Changing a nanobody against a bacterial helix-turn-helix protein

The target is a bacterial helix-turn-helix type 11 domain-containing protein, possibly just one domain of it: MELESSEKSSEKIQSLMRRNPLATIQEMATDLGVSTRAIEKQIAKLKEAGQITRIGPDKGGHWKVMASPKKI

The starting nanobody, numbered sequentially along its chain rather than by an antibody scheme: QVQLQESGGGLEQPGGSLRLSCATSGVILSDVPIGWYRQAPGKQRELVATFNPDGNIIYADFVEGRFTISRDNAKNTVYLQMNGLRPEDTAVYYCHALREIYSYKSGTHYWGQGTQVTVSS

Computed backbone of the complex, before any changes:
């Protein structure tokens, strides 16, 4: 099941990036049923929090989910 | 038009080896991310390994050094050498290429038909 909508967009994006580091913004939006702007905002928050990063060039690079940044 | 055709799947015993091949056309192997994904029954499709255009190779964590991706640009073919096979490697393995339209924001994913790999328990 399902998940809770409240804690999950961030975790759903990270889970998707782990299984598909080549996922595009458009495909994340479609998979999660939200706009591309919503995905971009979540990605910006995840990057600022150190939870994801983009490895390599914009074209041809990939997403990396950082292992347990945790210590806030 | 991009076409990807996998071969080399089959039944193996734990600890065994298989070599998957993906014949490609309509794509230049050094220009796009190209590699392998898998989907086990009841699970979501996940990356196994890919060659990126910058020369980097990505392996999923579960590969743990057991699989090696390679390519032969002259033959337009990408390979996955799978060693140390485990029952949890049982899945359909798909060749995949991504043609990005606007960097990571959008693009077209191309998939082969898949080849079944089964590792007996």
């Amino acid at each position: 099941m399902e998940l809770e909508s409240s804690e999950k967009s961030s975790e759903k994006i990270q889970s998707l990036m782990r299984r598909n580091p080549l996922a595009t913004i458009q495909e994340m939006a479609t998979d999660l049923g939200v706009s591309t702007r919503a995905i971009e905002k979540q990605i910006a928050k995840l990057k600022e929090a150190g939870q994801i990063t983009r490895i390599g060039p914009d074209k041809g690079g990939h997403w990396k989910v950082m292992a347990s940044p945790k210590k806030i | 038009q991009v076409q990807l055709q996998e071969s080399g799947g089959g039944l193996e015993q734990p600890g065994g080896s298989l070599r998957l091949s993906c014949a490609t056309s309509g794509v230049i192997l050094s220009d796009v991310p190209i590699g392998w994904y898998r989907q086990a029954p009841g699970k979501q499709r996940e990356l196994v390994a890919t060659f990126n255009p910058d020369g980097n190779i990505i392996y999923a964590d579960f590969v743990e050094g057991r699989f090696t991706i390679s390519r032969d640009n002259a033959k337009n073919t990408v390979y996955l050498q799978m060693n140390g096979l485990r029952p949890e490697d049982t899945a359909v393995y798909y060749c995949h290429a991504l043609r990005e339209i606007y960097s990571y924001k959008s693009g077209t994913h191309y998939w082969g038909q898949g080849t079944q790999v089964t590792v007996s328990s």

All structures and outcomes here are computed predictions, and none has been checked by experiment.

Round 1 puts threonine in place of Ile58 in the binder's CDR2 and asparagine in place of Ser103 in CDR3. The pair is predicted to be deleterious. Ile58 packs against target His62, and Ser103 against target Asp58 and Lys59, but the variant has no reliable pose. Either substitution could be responsible, and the starting design remains the current lead.

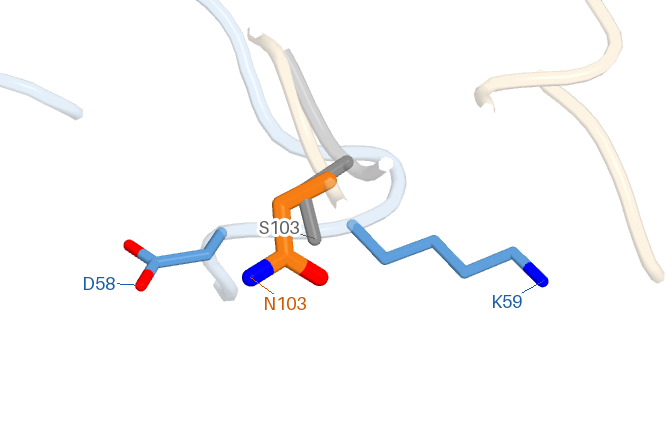
Asparagine in place of Ser103 near target Asp58 and Lys59, with the old side chain gray, the new one orange and target residues blue. In every panel, a dashed line is a polar contact in that particular model; a bond that most other predictions lack is treated as absent in the text.

Round 2 tries serine in place of Tyr104 in CDR3, which is computed to be unfavorable. The tyrosine packs against target Ile25, Arg54, Asp58 and Trp63, and forms a backbone hydrogen bond with Ile25. Serine is probably too small to span these residues, and the complex can no longer be modelled with confidence.

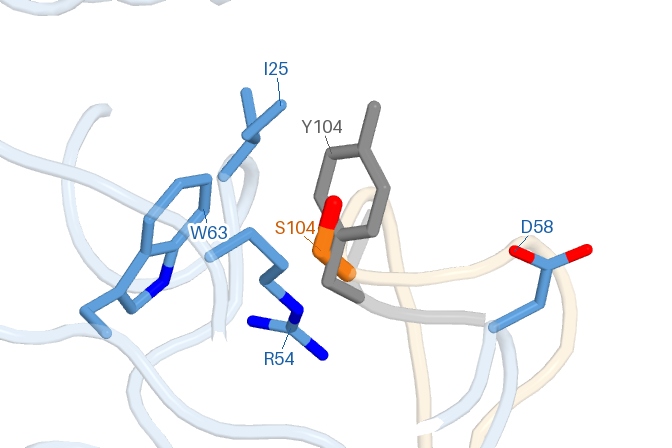
Serine in place of Tyr104, with target Ile25, Arg54, Asp58 and Trp63.

In round 3, asparagine in place of His109 in CDR3 is predicted to be strongly beneficial. Histidine both packs against and hydrogen-bonds to Glu27 on a target helix, whereas asparagine keeps only the hydrogen bond. A compact amide may meet the carboxylate more comfortably than a ring does, though the contacts alone do not explain so large a gain. This variant becomes the current lead.

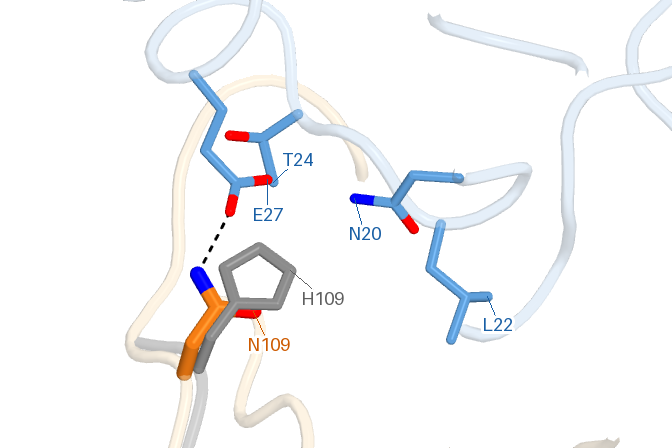
Asparagine in place of His109, with target Asn20, Leu22, Thr24 and Glu27.

Round 4 places leucine at both Ser106 and Gly107 in CDR3, and the result is computed to be highly unfavorable. In the current lead, the serine rests against target Gln26 and the glycine only grazes target Thr24. Two bulky, nonpolar side chains may crowd this polar patch, and no dependable pose emerges.

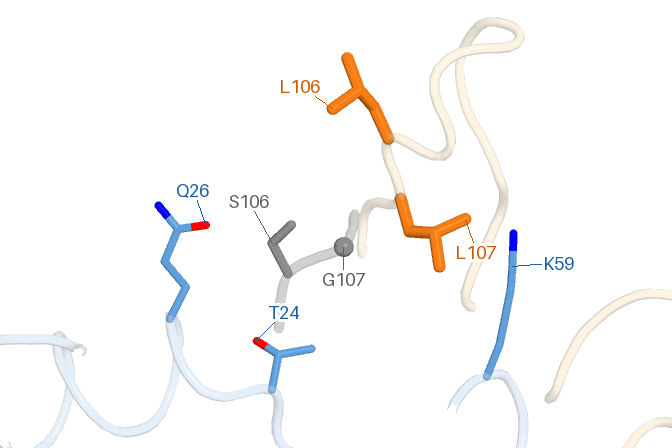
Leucines in place of Ser106 and Gly107, overlaid on the earlier pose near target Thr24, Gln26 and Lys59.

Round 5 combines glutamate in place of Ile58 with tyrosine in place of Ser103, a pairing predicted to be strongly deleterious. It brings a charge to the packing contact with target His62 and a large ring to the position beside target Asp58 and Lys59. The variant's placement is uncertain, and the two effects cannot be separated.

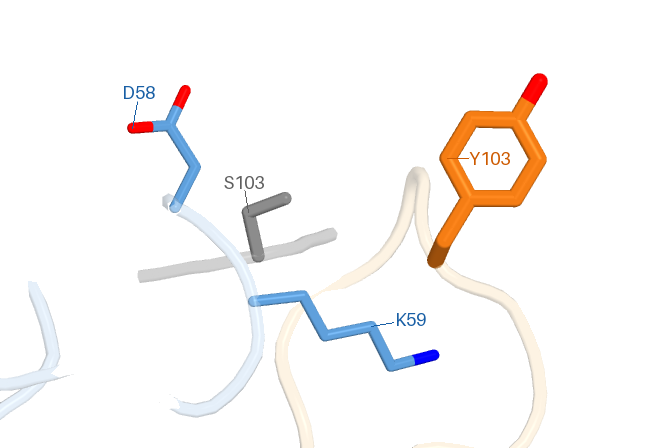
Tyrosine in place of Ser103, overlaid on the earlier pose near target Asp58 and Lys59.

For round 6, asparagine in place of Tyr104 is computed to be very unfavorable, and it yields no trustworthy pose. Like serine, this short polar residue presumably cannot replace the broad surface that tyrosine presents to target Ile25 and Trp63.

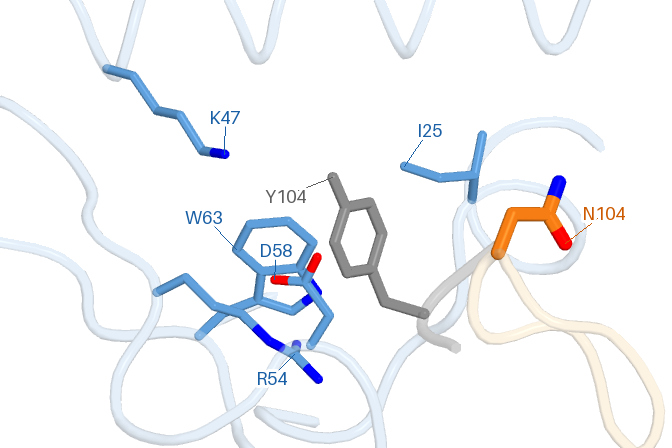
Asparagine in place of Tyr104, overlaid on the earlier pose with target Ile25, Lys47, Arg54, Asp58 and Trp63.

Round 7 introduces glutamate in place of Ser103 and phenylalanine in place of Lys105, both in CDR3. Together they are predicted to be severely deleterious. Lys105 forms backbone hydrogen bonds with target Ile25 and Gln26, while the new glutamate would sit near the like charge of target Asp58. Either change might unsettle the loop, but there is no reliable structure to show which.

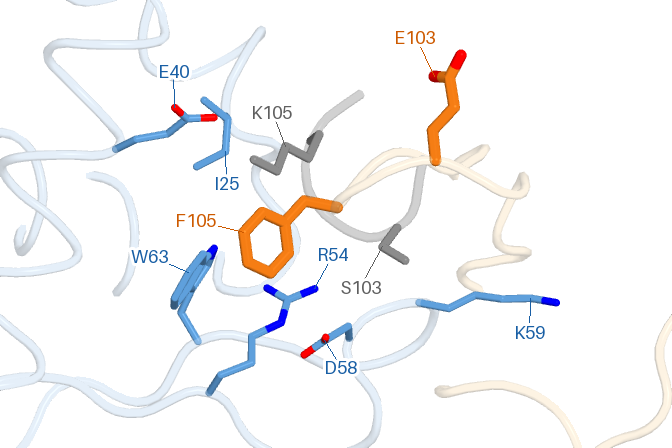
Phenylalanine in place of Lys105 and glutamate in place of Ser103, with target Ile25, Glu40, Arg54, Asp58, Lys59 and Trp63.

Round 8 tests aspartate in place of Lys105 alone. This is computed to be highly unfavorable, with no confident placement on the target. Aspartate could in principle make the same backbone bonds, so the side chain probably matters. Lys105 forms a salt bridge with target Glu40 in the starting design, and although the current lead lacks that bridge, an acid here may be repelled.

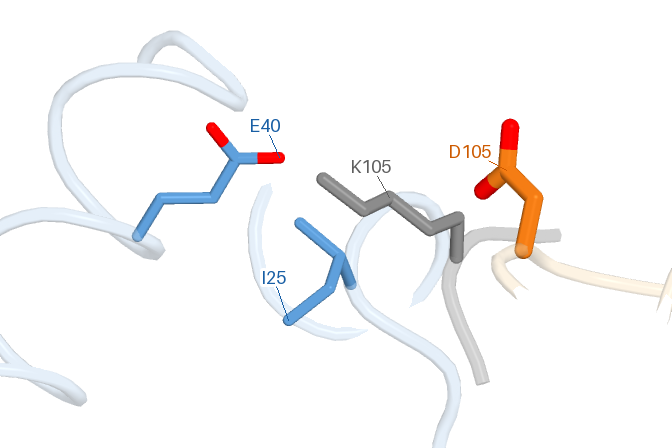
Aspartate in place of Lys105, overlaid on the earlier pose near target Ile25 and Glu40.

In round 9, asparagine in place of Ile58 and lysine in place of Ser103 are predicted to be strongly deleterious. The contacts with target His62, Asp58 and Lys59 can no longer be modelled reliably. Every pairing at these binder positions so far has made residue 58 more polar and residue 103 larger, so either trend could be the cause.

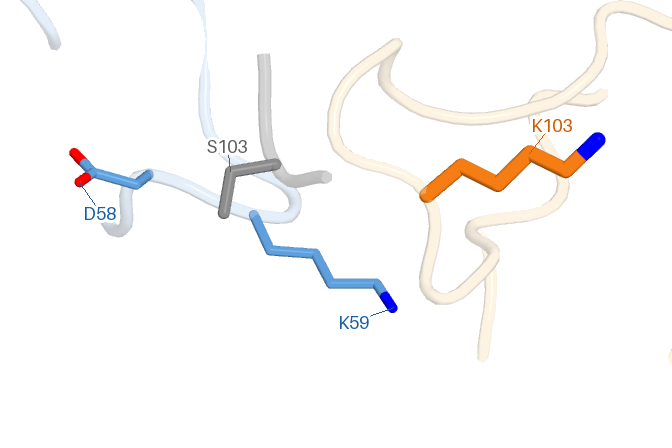
Lysine in place of Ser103, overlaid on the earlier pose near target Asp58 and Lys59.

Round 10 puts glutamine in place of Glu100 and arginine in place of Asn109, both in CDR3, with an effect computed to be very unfavorable. Glu100 forms a salt bridge with target Arg54, packs against Lys59 and hydrogen-bonds to the backbone of Gly60. Glutamine gives up the charge that the bridge needs, while arginine may be too long for the spot beside target Glu27. The pose is uncertain, and neither substitution can be singled out.

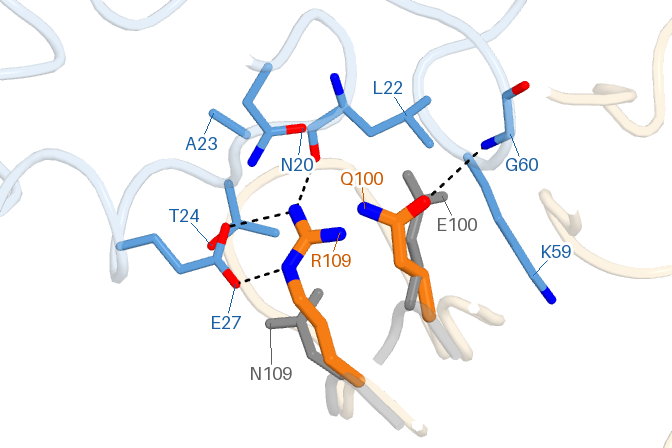
Glutamine in place of Glu100 and arginine in place of Asn109, with target residues including Glu27, Lys59 and Gly60.

Round 11 tries phenylalanine in place of Tyr104, which is predicted to be strongly deleterious. The ring keeps the same packing partners and the backbone bond to target Ile25. Elsewhere, binder Pro33 gains contact with target Gly60, and binder Ser103 loses contact with target Lys59. The missing hydroxyl may suit the charged surroundings, but these small shifts do not account for the size of the loss.

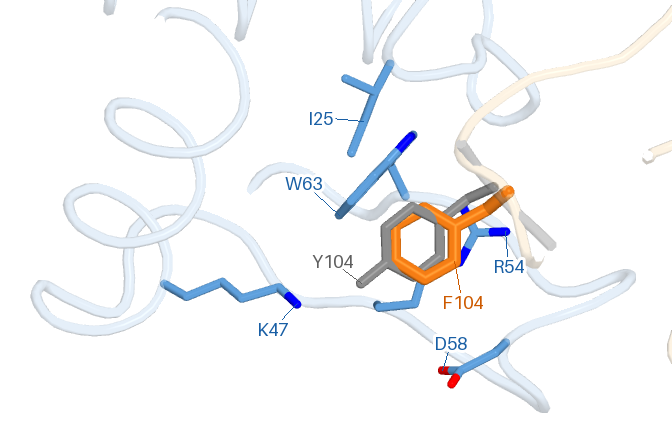
Phenylalanine in place of Tyr104, with target Ile25, Lys47, Arg54, Asp58 and Trp63.

In round 12, leucine in place of Gly107 is computed to be highly unfavorable even with Ser106 left intact. The glycine's light touch on target Thr24 gives way to an unreliable pose. A residue with little contact can still matter, perhaps because the loop needs glycine's flexibility or has no room for a side chain.

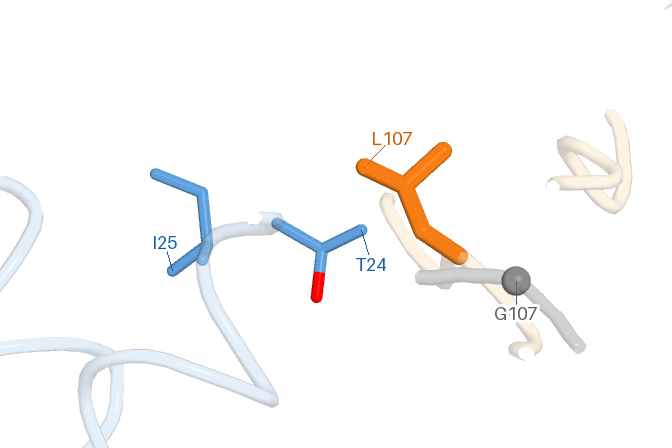
Leucine in place of Gly107, with target Thr24 and Ile25.

Round 13 pairs leucine in place of Ile58 with glycine in place of Ser103, and this is predicted to be beneficial. Leucine keeps the packing on target His62 and also reaches target Pro21, while glycine only brushes target Asp58 and Lys59. Binder Tyr104 now also forms a backbone hydrogen bond with target Asp58. Wider nonpolar packing, a more pliable CDR3 or both could explain the gain, and the two substitutions enter the current lead together.

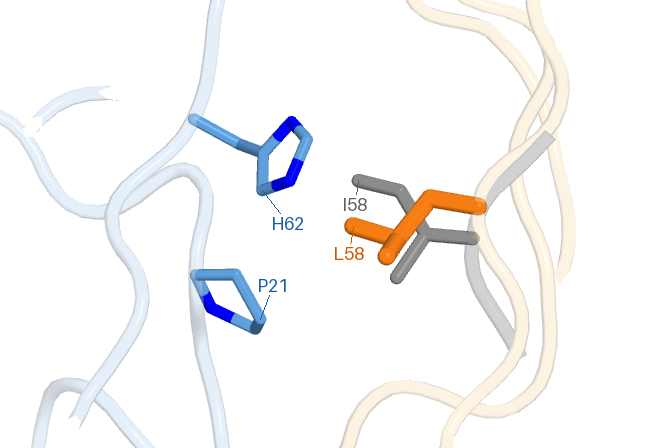
Leucine in place of Ile58, with target Pro21 and His62.

Round 14 brings in tyrosine in place of Ser106, which is predicted to be neutral. The serine in the current lead only skims target Thr24 and Gln26. Tyrosine packs against Gln26, but binder Tyr104 loses its backbone bond to target Asp58, so the changes may cancel. Serine is retained.

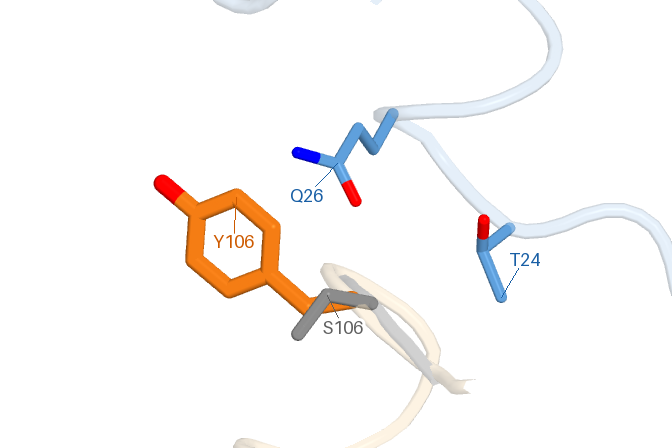
Tyrosine in place of Ser106, with target Thr24 and Gln26.

In round 15, tryptophan in place of Thr50 in CDR2 is computed to be very unfavorable. Threonine already packs against target Leu22, and the much larger indole probably does not fit there. The variant has no dependable pose.

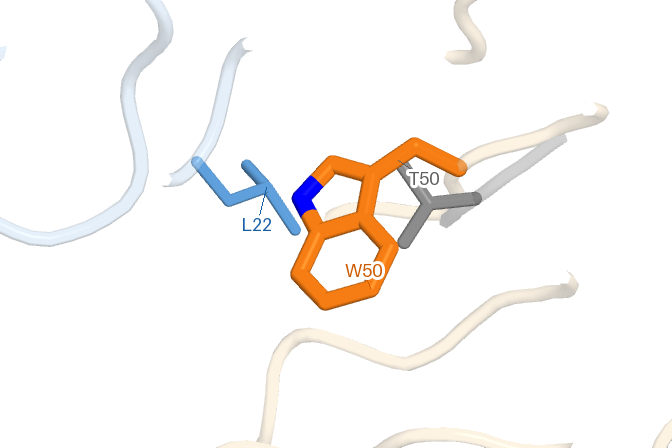
Tryptophan in place of Thr50, overlaid on the earlier pose beside target Leu22.

Round 16 tests leucine in place of Tyr104, a substitution predicted to be deleterious. Leucine preserves the backbone bonds to target Ile25 and Asp58 and packs against the same residues, including Arg54 and Trp63. The contacts do not reveal the cause, though leucine, like phenylalanine, lacks tyrosine's reach and polar tip.

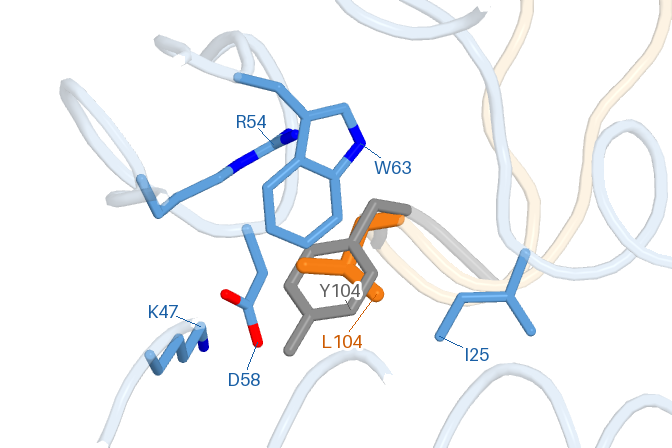
Leucine in place of Tyr104, with target Ile25, Lys47, Arg54, Asp58 and Trp63.

With round 17 comes phenylalanine in place of Pro33 in CDR1, which is computed to be favorable. Proline packs against target Leu22, whereas phenylalanine covers both Leu22 and Gly60. Binder Asn52 also gains a hydrogen bond to the backbone of that glycine. The flat ring seems to bridge two target loops, helped by the absence of a side chain on Gly60. This variant is now the current lead.

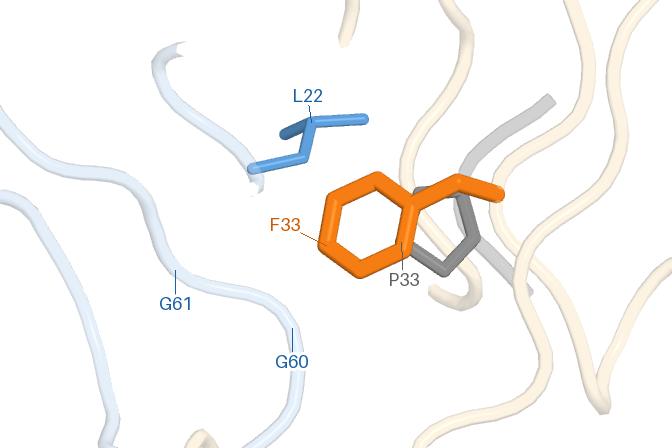
Phenylalanine in place of Pro33, with target Leu22, Gly60 and Gly61.

Round 18 combines asparagine in place of Leu58 with valine in place of Tyr104. The predicted effect is strongly deleterious, and the pose is unreliable. Asparagine removes a nonpolar partner for target Pro21 and His62, and valine offers much less surface to target Ile25 and Trp63. Both may contribute.

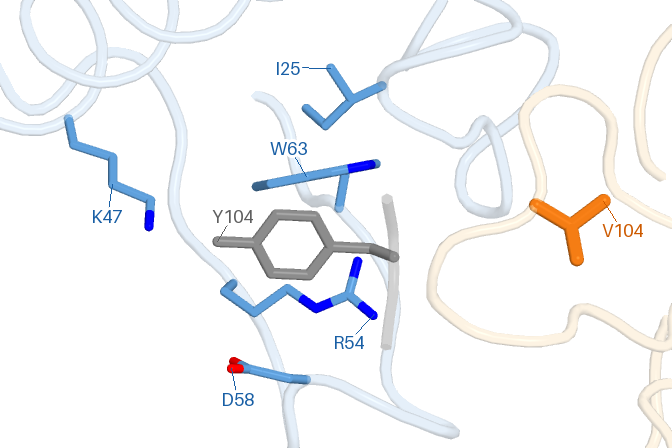
Valine in place of Tyr104, overlaid on the earlier pose with target Ile25, Lys47, Arg54, Asp58 and Trp63.

In round 19, threonine in place of Gly107 is computed to be highly unfavorable. As with leucine, the position beside target Thr24 cannot be modelled with confidence. That a smaller, polar residue also fares badly suggests a need for glycine itself.

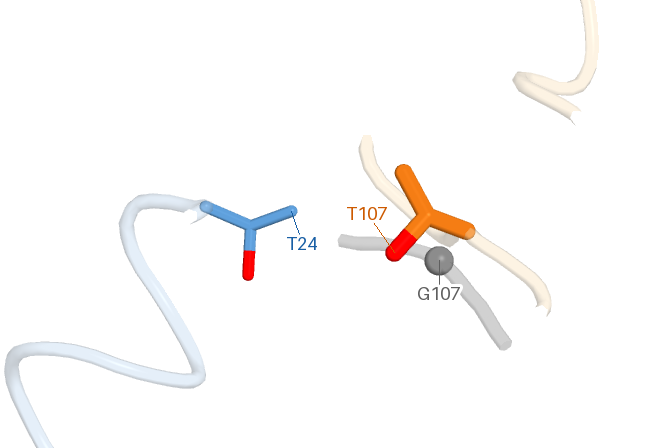
Threonine in place of Gly107, beside target Thr24.

The best design overall is the round 17 lead, carrying Phe33, Leu58, Gly103 and Asn109. Its interface is confidently modelled, and it is predicted to be much better than the start: QVQLQESGGGLEQPGGSLRLSCATSGVILSDVFIGWYRQAPGKQRELVATFNPDGNILYADFVEGRFTISRDNAKNTVYLQMNGLRPEDTAVYYCHALREIYGYKSGTNYWGQGTQVTVSS

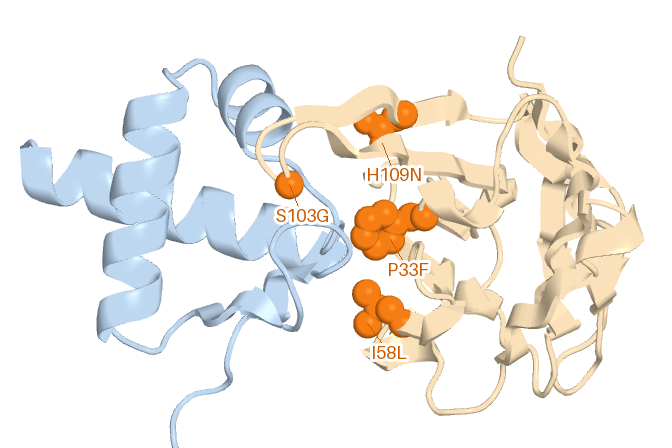
The final complex, with the target pale blue, the binder pale orange and side chains that differ from the start as orange spheres.

Against this target, the predictions favor a CDR3 with tyrosine at 104, packed against target Ile25, Arg54, Asp58 and Trp63. Around it, they favor an acid at 100 facing target Arg54, lysine at 105 with its backbone bonded to target Ile25 and Gln26, a compact amide at 109 for target Glu27, and glycine at 107. The evidence for Glu100 and for a small residue at 103 comes only from paired substitutions, while position 106 accepts serine or tyrosine.

Outside CDR3, the models favor well-fitted packing on target Pro21, Leu22, Gly60 and His62, supplied by an aromatic ring at 33, a small residue at 50 and a nonpolar one at 58. Binder framework residues Tyr37, Gln44, Glu46 and Leu47 contact target Arg19 to Pro21, but were never varied. The predictions argue against replacing binder Tyr104 even conservatively, adding a side chain at 107, placing an acid at 105, putting great bulk at 50, or combining a polar residue at 58 with a larger one at 103.